Designing a nanobody against a DUF3151 domain-containing protein

The site on this target, a DUF3151 domain-containing protein from Actinomycetes, posed a problem of mixed chemistry. Its helices and loops set aromatic and aliphatic side chains among charges of both signs, so a binder had to cover nonpolar surface while leaving charged groups either paired or in water.

Target sequence: MLAEGALADDKTVTAYAYARTGYHRGLDQLRRHGWKGFGPVPYSHQPNRGFLRCVAALARAAAAIGETDEYGRCLDLLDDCDPAARPALGL

Starting nanobody (VHH): EVQLVESGGGLVQPGGSLTLSCAASGFTVSDHSMAWYRQAPGKKRELVAYILDDGDTNYMKSVKGRFTISRDNAKNSVYLQMNSLRAEDTAVYYCAALLDDDPRRYWGQGTLVTVSS

Modelled complex:
Amino acid sequence: MLAEGALADDKTVTAYAYARTGYHRGLDQLRRHGWKGFGPVPYSHQPNRGFLRCVAALARAAAAIGETDEYGRCLDLLDDCDPAARPALGL
Amino acid sequence: EVQLVESGGGLVQPGGSLTLSCAASGFTVSDHSMAWYRQAPGKKRELVAYILDDGDTNYMKSVKGRFTISRDNAKNSVYLQMNSLRAEDTAVYYCAALLDDDPRRYWGQGTLVTVSS
Repeated sequence: MLAEGALADDKTVTAYAYARTGYHRGLDQLRRHGWKGFGPVPYSHQPNRGFLRCVAALARAAAAIGETDEYGRCLDLLDDCDPAARPALGL
Repeated sequence: EVQLVESGGGLVQPGGSLTLSCAASGFTVSDHSMAWYRQAPGKKRELVAYILDDGDTNYMKSVKGRFTISRDNAKNSVYLQMNSLRAEDTAVYYCAALLDDDPRRYWGQGTLVTVSS
């Protein structure tokens, strides 16, 4: 949410910082519930949406600063989580 | 520098077998979770099998009992033994690594497997 708003305002550094924080918090929660880095994280499940939005925001921030490898890895992660997440998040 | 290099792909008849290899450098395979993915023409890349750092394995339903993921720590390599191959197994197969602190994948370049009579 906040990371998406910051990108809309063209504040790339701030958006990146918010995206990284939200990503790590969401990752910690997924790992505590037994996610091993593989397997689905459905966008249709509301508790997952915060994490998936942060990954999408991180992808946009990486693209904005020319980090193409990081951008690609973020997209790969979204597709692994849920193939529907990229279209739903506008990527 | 992290590198993953797949090999062992080729043309094989239905019912045949192939062994794919993934040689890793820049990290120790046994310390990380490793996976095989595949991408058939016109389809999205899909997870085939993974092996966790503790040795636990998992397989997609359509390959369970036919495919086996394993690792050889002395060769710093991961393998996918593919038996009873079917036409629907035709795809580019990718090795993937999940390094610490970042579940975003590192990928190899892929190796093509074609199952055709």

All structures and binding effects were computed rather than measured, and may be mistaken. Residues were numbered sequentially along each chain, without an antibody numbering scheme.

In the starting model, binder residues from all three complementarity-determining regions (CDRs) gathered around Phe38 in a target loop. CDR3 also reached the target's helices, while framework residues Tyr37 and Trp107 hydrogen-bonded to target Asp80 and Asp76, respectively. Each variant was made from the best design so far, called the template.

1. Binder Arg105, in CDR3, was changed to Trp. The arginine had formed a salt bridge with target Asp80, hydrogen-bonded to the Gly37 backbone and rested against Phe38. What the change did was reduce predicted binding sharply, and it was discarded. No reliable binding arrangement emerged, plausibly because an indole could replace neither the charge nor the hydrogen-bonding geometry of arginine.

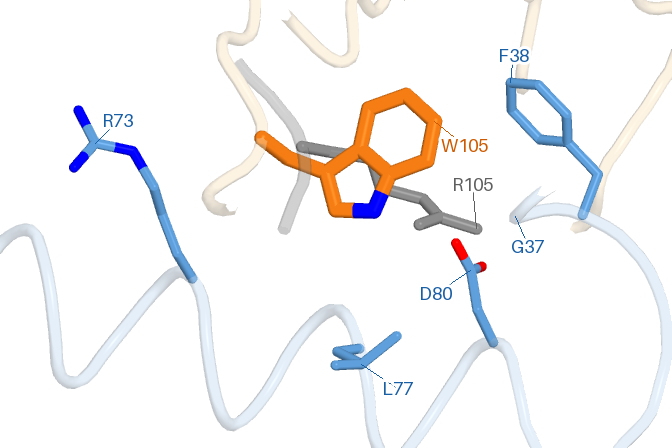
Binder Arg105 (gray) to Trp (orange), overlaid on the template's pose, with target Gly37, Phe38 and Asp80 in blue. In every panel, a dashed line is a polar contact in that particular model; the text counts only contacts that most of the models share.

2. Binder Leu98, a CDR3 residue lying against target Gly37 and Phe38, was changed to Val. Once this was done, the modelled interaction remained about as strong, and the template kept Leu. Valine lost Gly37 but still met Phe38, suggesting that the ring was the more useful contact.

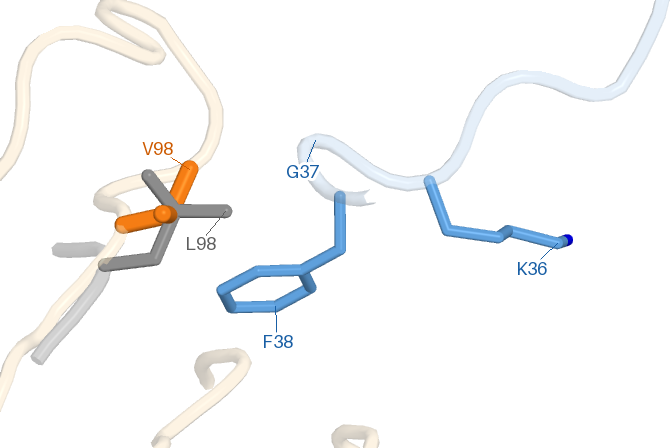
Binder Leu98 to Val, beside target Lys36, Gly37 and Phe38.

3. The same binder Leu98, next to target Gly37 and Phe38, was changed to Tyr. With the template as the baseline, this lowered predicted affinity, so Leu stayed. The variant could not be placed with confidence. Since valine had been tolerated, a large ring with a polar tip probably fitted poorly against the loop.

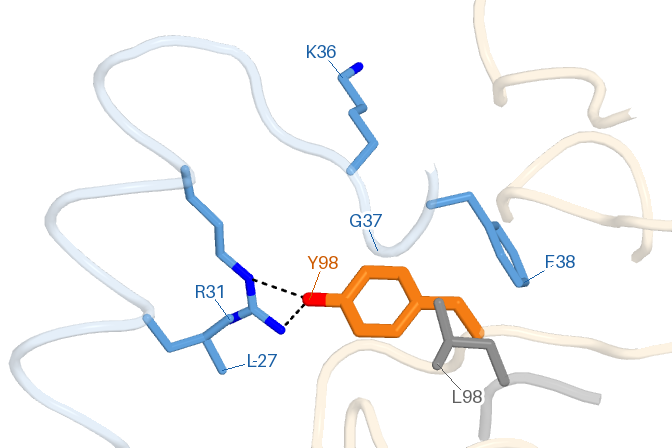
Binder Leu98 to Tyr, with target Leu27, Arg31, Gly37 and Phe38.

4. Binder Pro103 in CDR3, which touched target Tyr23 and Leu27, was changed to Leu. With this applied, binding was predicted to be roughly maintained, and Pro was retained. Leucine met target Trp35 and Leu77 instead. Binder Asp102 gained a salt bridge to target Arg20, while binder Arg104 lost its bridge to target Glu70; these and other shifts may have cancelled out.

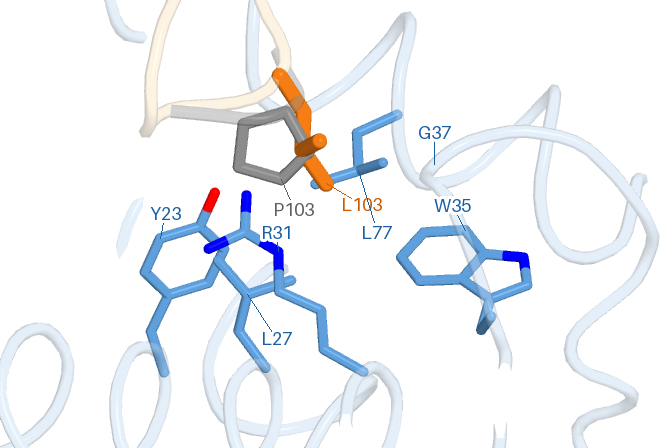
Binder Pro103 to Leu, among target Tyr23, Leu27, Trp35 and Leu77.

5. The binder's CDR3 took three changes: Asp101 to Gly, Arg105 to Gly and Tyr106 to Arg. On the target, the aspartate had grazed His24, the arginine had held Gly37, Phe38 and Asp80, and the tyrosine had leaned on Arg73. This variant was predicted to bind far worse and was dropped. It gave no dependable complex. Losing Arg105 was a plausible cause, although the changes were not separated.

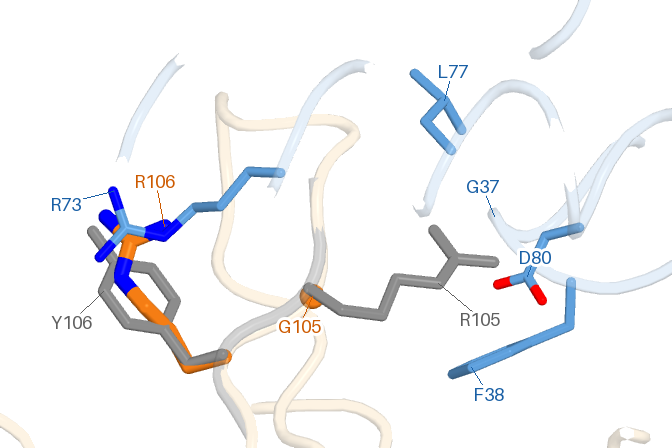
Binder Arg105 to Gly and Tyr106 to Arg, overlaid on the template's pose near target Gly37, Arg73 and Asp80.

6. Binder Arg104 in CDR3 was changed to Phe. The arginine had lain along target Arg73, Cys74 and Leu77 and paired with Glu70, but also sat near the like charge of Arg20. What this did was boost predicted binding, and the variant became the template. Phenylalanine kept the packing, and binder Asp102 gained a salt bridge to target Arg20. Placing a neutral ring against the helix and relieving repulsion apparently outweighed the lost Glu70 pairing.

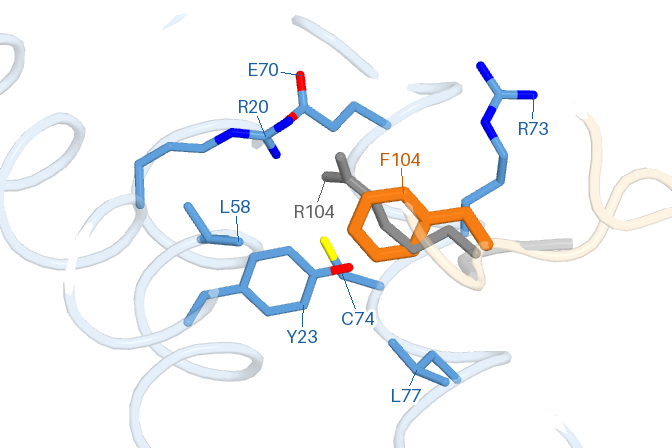
Binder Arg104 to Phe, with target Arg20, Glu70, Arg73, Cys74 and Leu77.

7. Binder Leu52 in CDR2, resting on target Lys36, was changed to Ile. Once the change was made, the computed interaction was severely undermined, and Leu stayed. No trustworthy pose remained to explain so large an effect from an isomer. Branching nearer the backbone may have disturbed local packing.

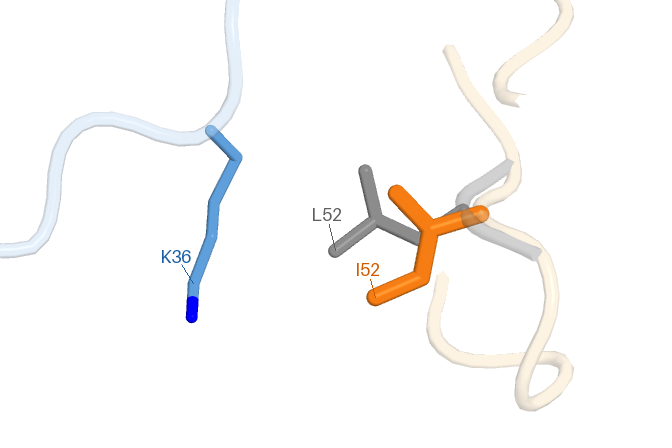
Binder Leu52 to Ile, overlaid on the template's pose beside target Lys36.

8. Binder Tyr50 was changed to Lys, Asp102 to Glu and Arg105 to His. The tyrosine, in CDR2, had touched target Phe38; the aspartate had engaged target Arg20 and Tyr23; and the arginine had linked target Gly37 and Asp80. Relative to the template, predicted affinity fell steeply, and the set was rejected. The binder's placement became uncertain. Both ring packing and charge pairing may have suffered, but no single change could be blamed.

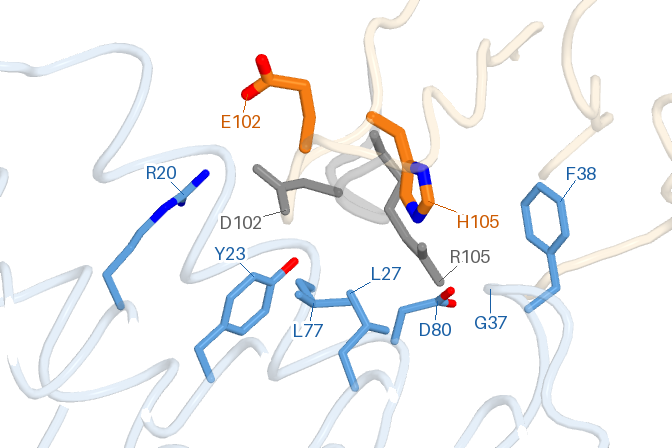
Binder Arg105 to His and Asp102 to Glu, overlaid on the template's pose near target Arg20, Tyr23, Gly37 and Asp80.

9. Binder Ala35 was changed to Arg, Asp102 to Gly and Pro103 to Leu. Their target partners had been Phe38 for the CDR1 alanine, Arg20 and Tyr23 for the aspartate, and Tyr23, Leu27, Trp35 and Leu77 for the proline. With these applied, expected binding was greatly reduced, and the template stood. No convincing complex formed. Leu103 had been tolerated earlier, so suspicion fell on crowding by Arg35 or on the loss of Asp102.

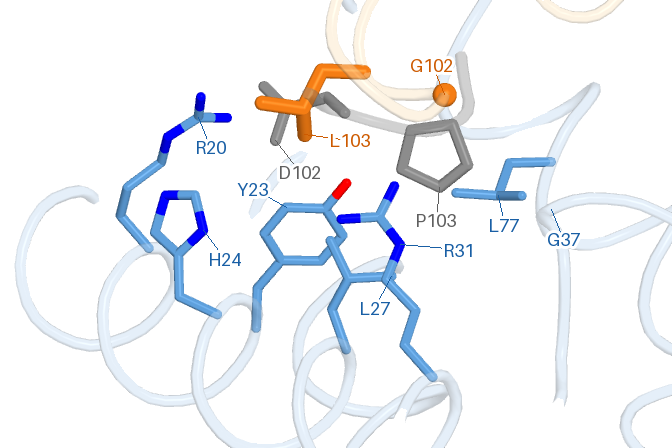
Binder Pro103 to Leu and Asp102 to Gly, overlaid on the template's pose near target Arg20, Tyr23 and Leu27.

10. Binder Pro103, nestled among target Tyr23, Leu27, Trp35 and Leu77, was changed to Gly. The variant bound about as well in the model and was not adopted. Glycine only brushed the target, but binder Asp102 now hydrogen-bonded to target Tyr23 through its backbone and also reached His24. A more flexible loop may have compensated for the lost packing.

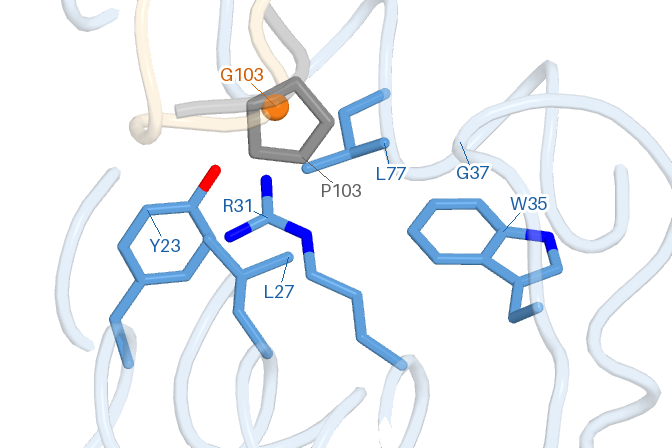
Binder Pro103 to Gly, with target Tyr23, Leu27, Arg31 and Leu77.

11. Binder Ser33 in CDR1 was changed to Tyr, along with Tyr50 to Ile and Leu98 to Phe. All had bordered target Phe38, and the leucine had also met Gly37. What the combination did was cut predicted binding drastically, and it was set aside. New contacts could not be assigned reliably. The added rings may have crowded Phe38, consistent with the result for Tyr98, though losing Tyr50 could also have mattered.

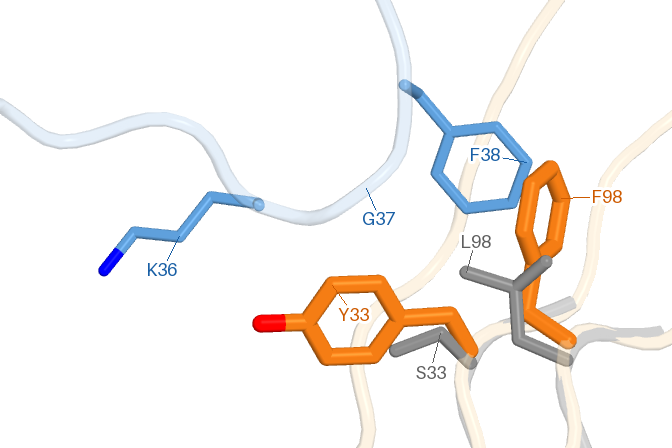
Binder Ser33 to Tyr and Leu98 to Phe, overlaid on the template's pose at target Lys36, Gly37 and Phe38.

12. Binder Asn58, a CDR2 residue with no persistent target contact, was changed to Asp. Once this was done, the modelled interaction was weakened, so Asn remained. Aspartate made no lasting contact either, yet binder Asp101 and Asp102 lost hydrogen bonds to target Arg31 and Tyr23, respectively. The added charge may have acted indirectly; local contacts offered no explanation.

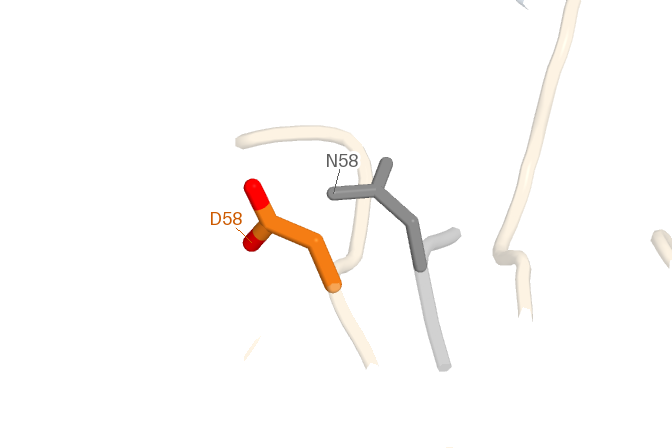
Binder Asn58 to Asp, with no target residue near enough to draw.

13. Binder Leu52 was changed to Ser, Phe104 to Glu and Arg105 to Tyr. On the target, the leucine had touched Lys36, the phenylalanine had covered Arg73, Cys74 and Leu77, and the arginine had held Gly37 and Asp80. Against the template, computed affinity was far lower, and nothing was kept. The pose was unreliable. Lost packing, a carboxylate near target Glu70 and the missing Asp80 salt bridge were all possible causes.

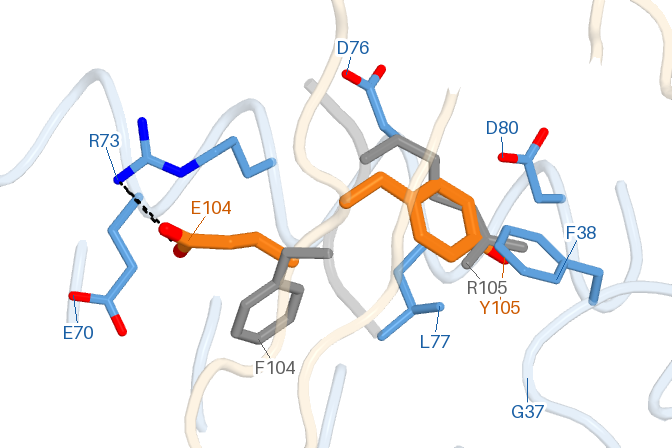
Binder Arg105 to Tyr and Phe104 to Glu, with target Gly37, Glu70, Arg73, Leu77 and Asp80.

14. Binder Asp102 was changed to Ser, Phe104 to Leu and Arg105 to Phe. These had engaged, in turn, target Arg20 and Tyr23, the helix around Cys74, and Gly37 and Asp80. With the changes applied, binding was predicted to be much reduced, and the template was unchanged. No clear docking arrangement emerged. Every variant lacking Arg105 had fared similarly, which implicated its loss without clearing the other changes.

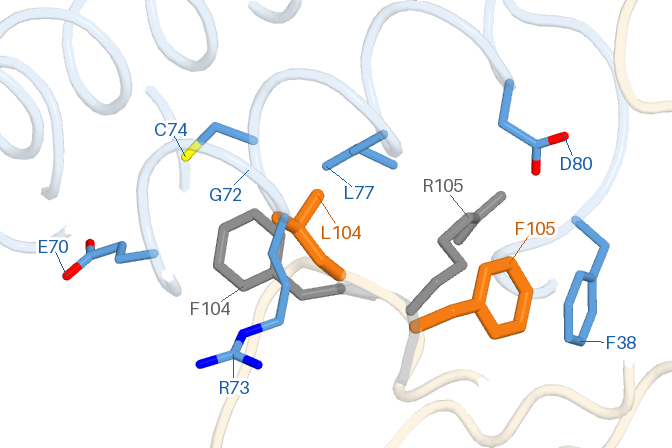
Binder Phe104 to Leu and Arg105 to Phe, overlaid on the template's pose near target Arg73, Cys74, Leu77 and Asp80.

15. Binder Met34 in CDR1 was changed to Trp, with Tyr50 to Arg and Pro103 to Trp. The methionine had skimmed target Phe38, the tyrosine had pressed against it, and the proline had met target Tyr23, Leu27, Trp35 and Leu77. This variant was expected to bind far worse and was discarded. Its placement was unresolved. Either tryptophan might have been too bulky, and Tyr50 had again been removed.

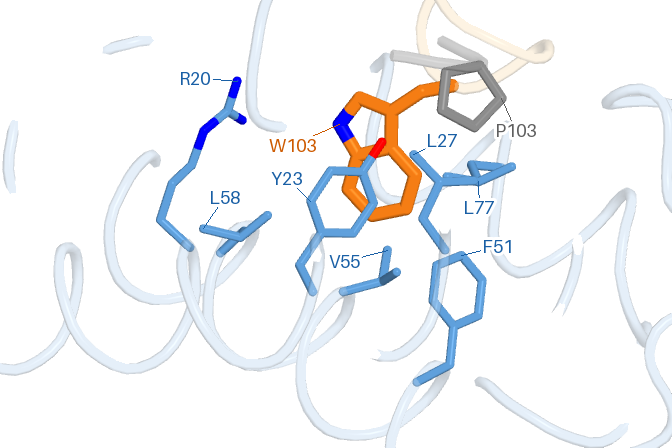
Binder Pro103 to Trp, overlaid on the template's pose among target Tyr23, Leu27, Leu58 and Leu77.

16. Binder His32 was changed to Asn, Leu98 to Val and Pro103 to Gly. The CDR1 histidine had no stable target partner, the leucine had touched target Gly37 and Phe38, and the proline had met target Tyr23, Leu27, Trp35 and Leu77. What these changes did was boost predicted binding greatly, and all entered the template. Asn32 stayed out of steady contact, Val98 kept target Phe38, and Gly103 made only glancing contact. The backbones of binder Asp100 and Asp102 gained hydrogen bonds to target Arg31 and Tyr23, respectively, and binder Leu52 reached Phe38. Meanwhile, binder Asp101 lost its backbone bond to Arg31, and Asp102 its salt bridge to target Arg20. Val98 and Gly103 had each been about neutral alone, and Asn32 was never tested alone, so the gain could not be assigned. Together they may have let CDR3 settle more favorably.

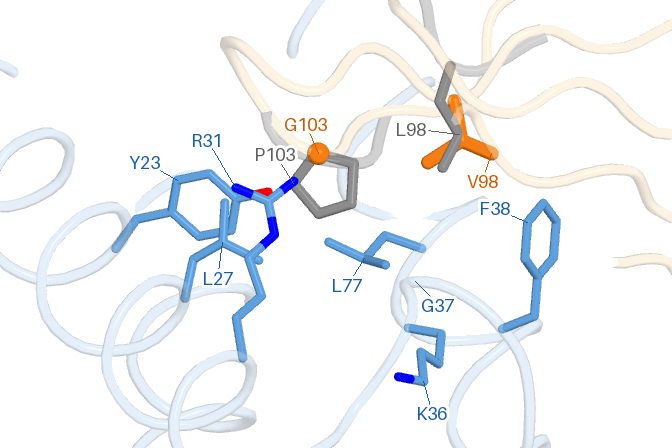
Binder Pro103 to Gly and Leu98 to Val, with target Tyr23, Leu27, Arg31 and Phe38.

17. Binder Tyr106, which lay against target Arg73, was changed to Ile. Once the change was made, the predicted interaction was badly undermined, and Tyr was kept. Isoleucine found no steady partner, and binder Leu52, Arg105 and Trp107 lost packing against target Phe38, Leu77 and Asp76, respectively. A flat ring probably suited the target arginine and braced its own neighbors better than a branched chain could.

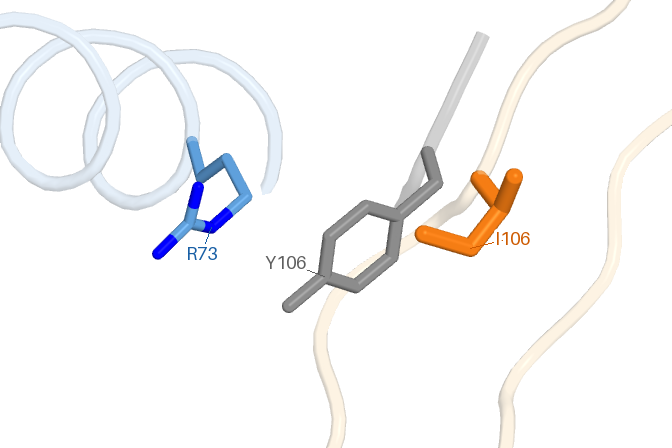
Binder Tyr106 to Ile, beside target Arg73.

18. Binder Asp101, in faint contact with target His24, was changed to Glu. With the template as the baseline, predicted affinity stayed about level, and Asp remained. Glutamate touched His24 just as lightly, so the length of this acidic side chain seemed to matter little.

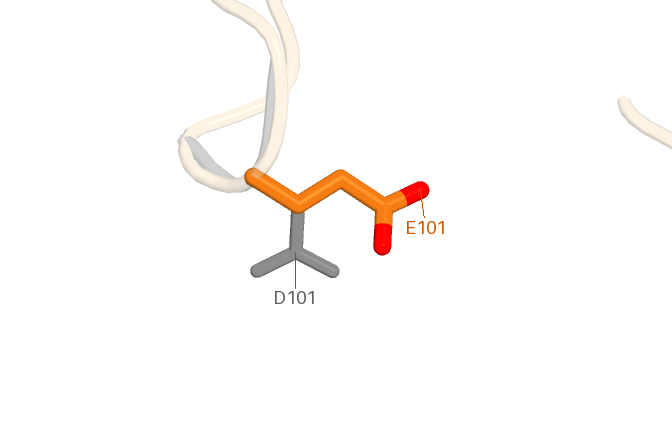
Binder Asp101 to Glu, with no target residue near enough to draw.

The best design overall was variant 16, predicted to bind far better than the start and modelled with a confident interface. It carried His32 to Asn, Leu98 to Val, Pro103 to Gly and Arg104 to Phe.

Final sequence: EVQLVESGGGLVQPGGSLTLSCAASGFTVSDNSMAWYRQAPGKKRELVAYILDDGDTNYMKSVKGRFTISRDNAKNSVYLQMNSLRAEDTAVYYCAAVLDDDGFRYWGQGTLVTVSS

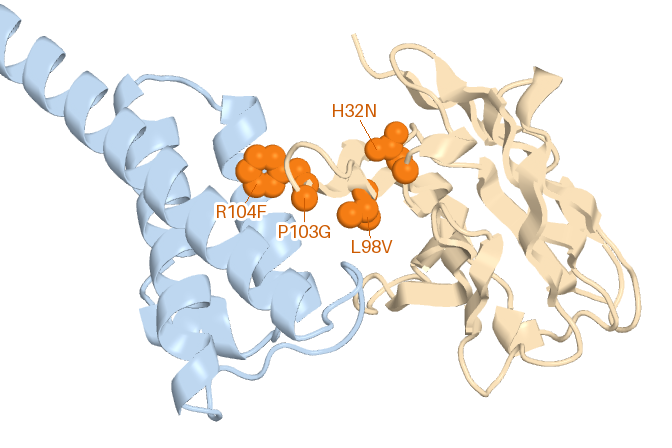
The final complex, with the target pale blue, the binder pale orange and the side chains that differ from the start as orange spheres.

The predictions favored a binder that enclosed target Phe38 with small residues at 33 and 35, Leu47, Tyr50, Leu52 and a modest aliphatic side chain at 98. Along the helices they favored aromatic rings, with binder Phe104 covering the surface around target Cys74 and Leu77, and binder Tyr106 lying against target Arg73. Binder Arg105 joined the two regions by pairing with target Asp80 and hydrogen-bonding to the Gly37 backbone. The framework added polar contacts, never varied, from Tyr37 to target Asp80 and from Arg45 and Trp107 to target Asp76.

Binder positions 101 and 103 allowed some latitude, and Gly103 was favored in company with Asn32 and Val98. The predictions argued against replacing Arg105, putting Ile at 52 or 106, Tyr at 98 or Asp at 58. Less directly, because the evidence came from combined changes, they also argued against removing Tyr50 or adding bulk at 33 and 35 beside the target's Phe38 ring.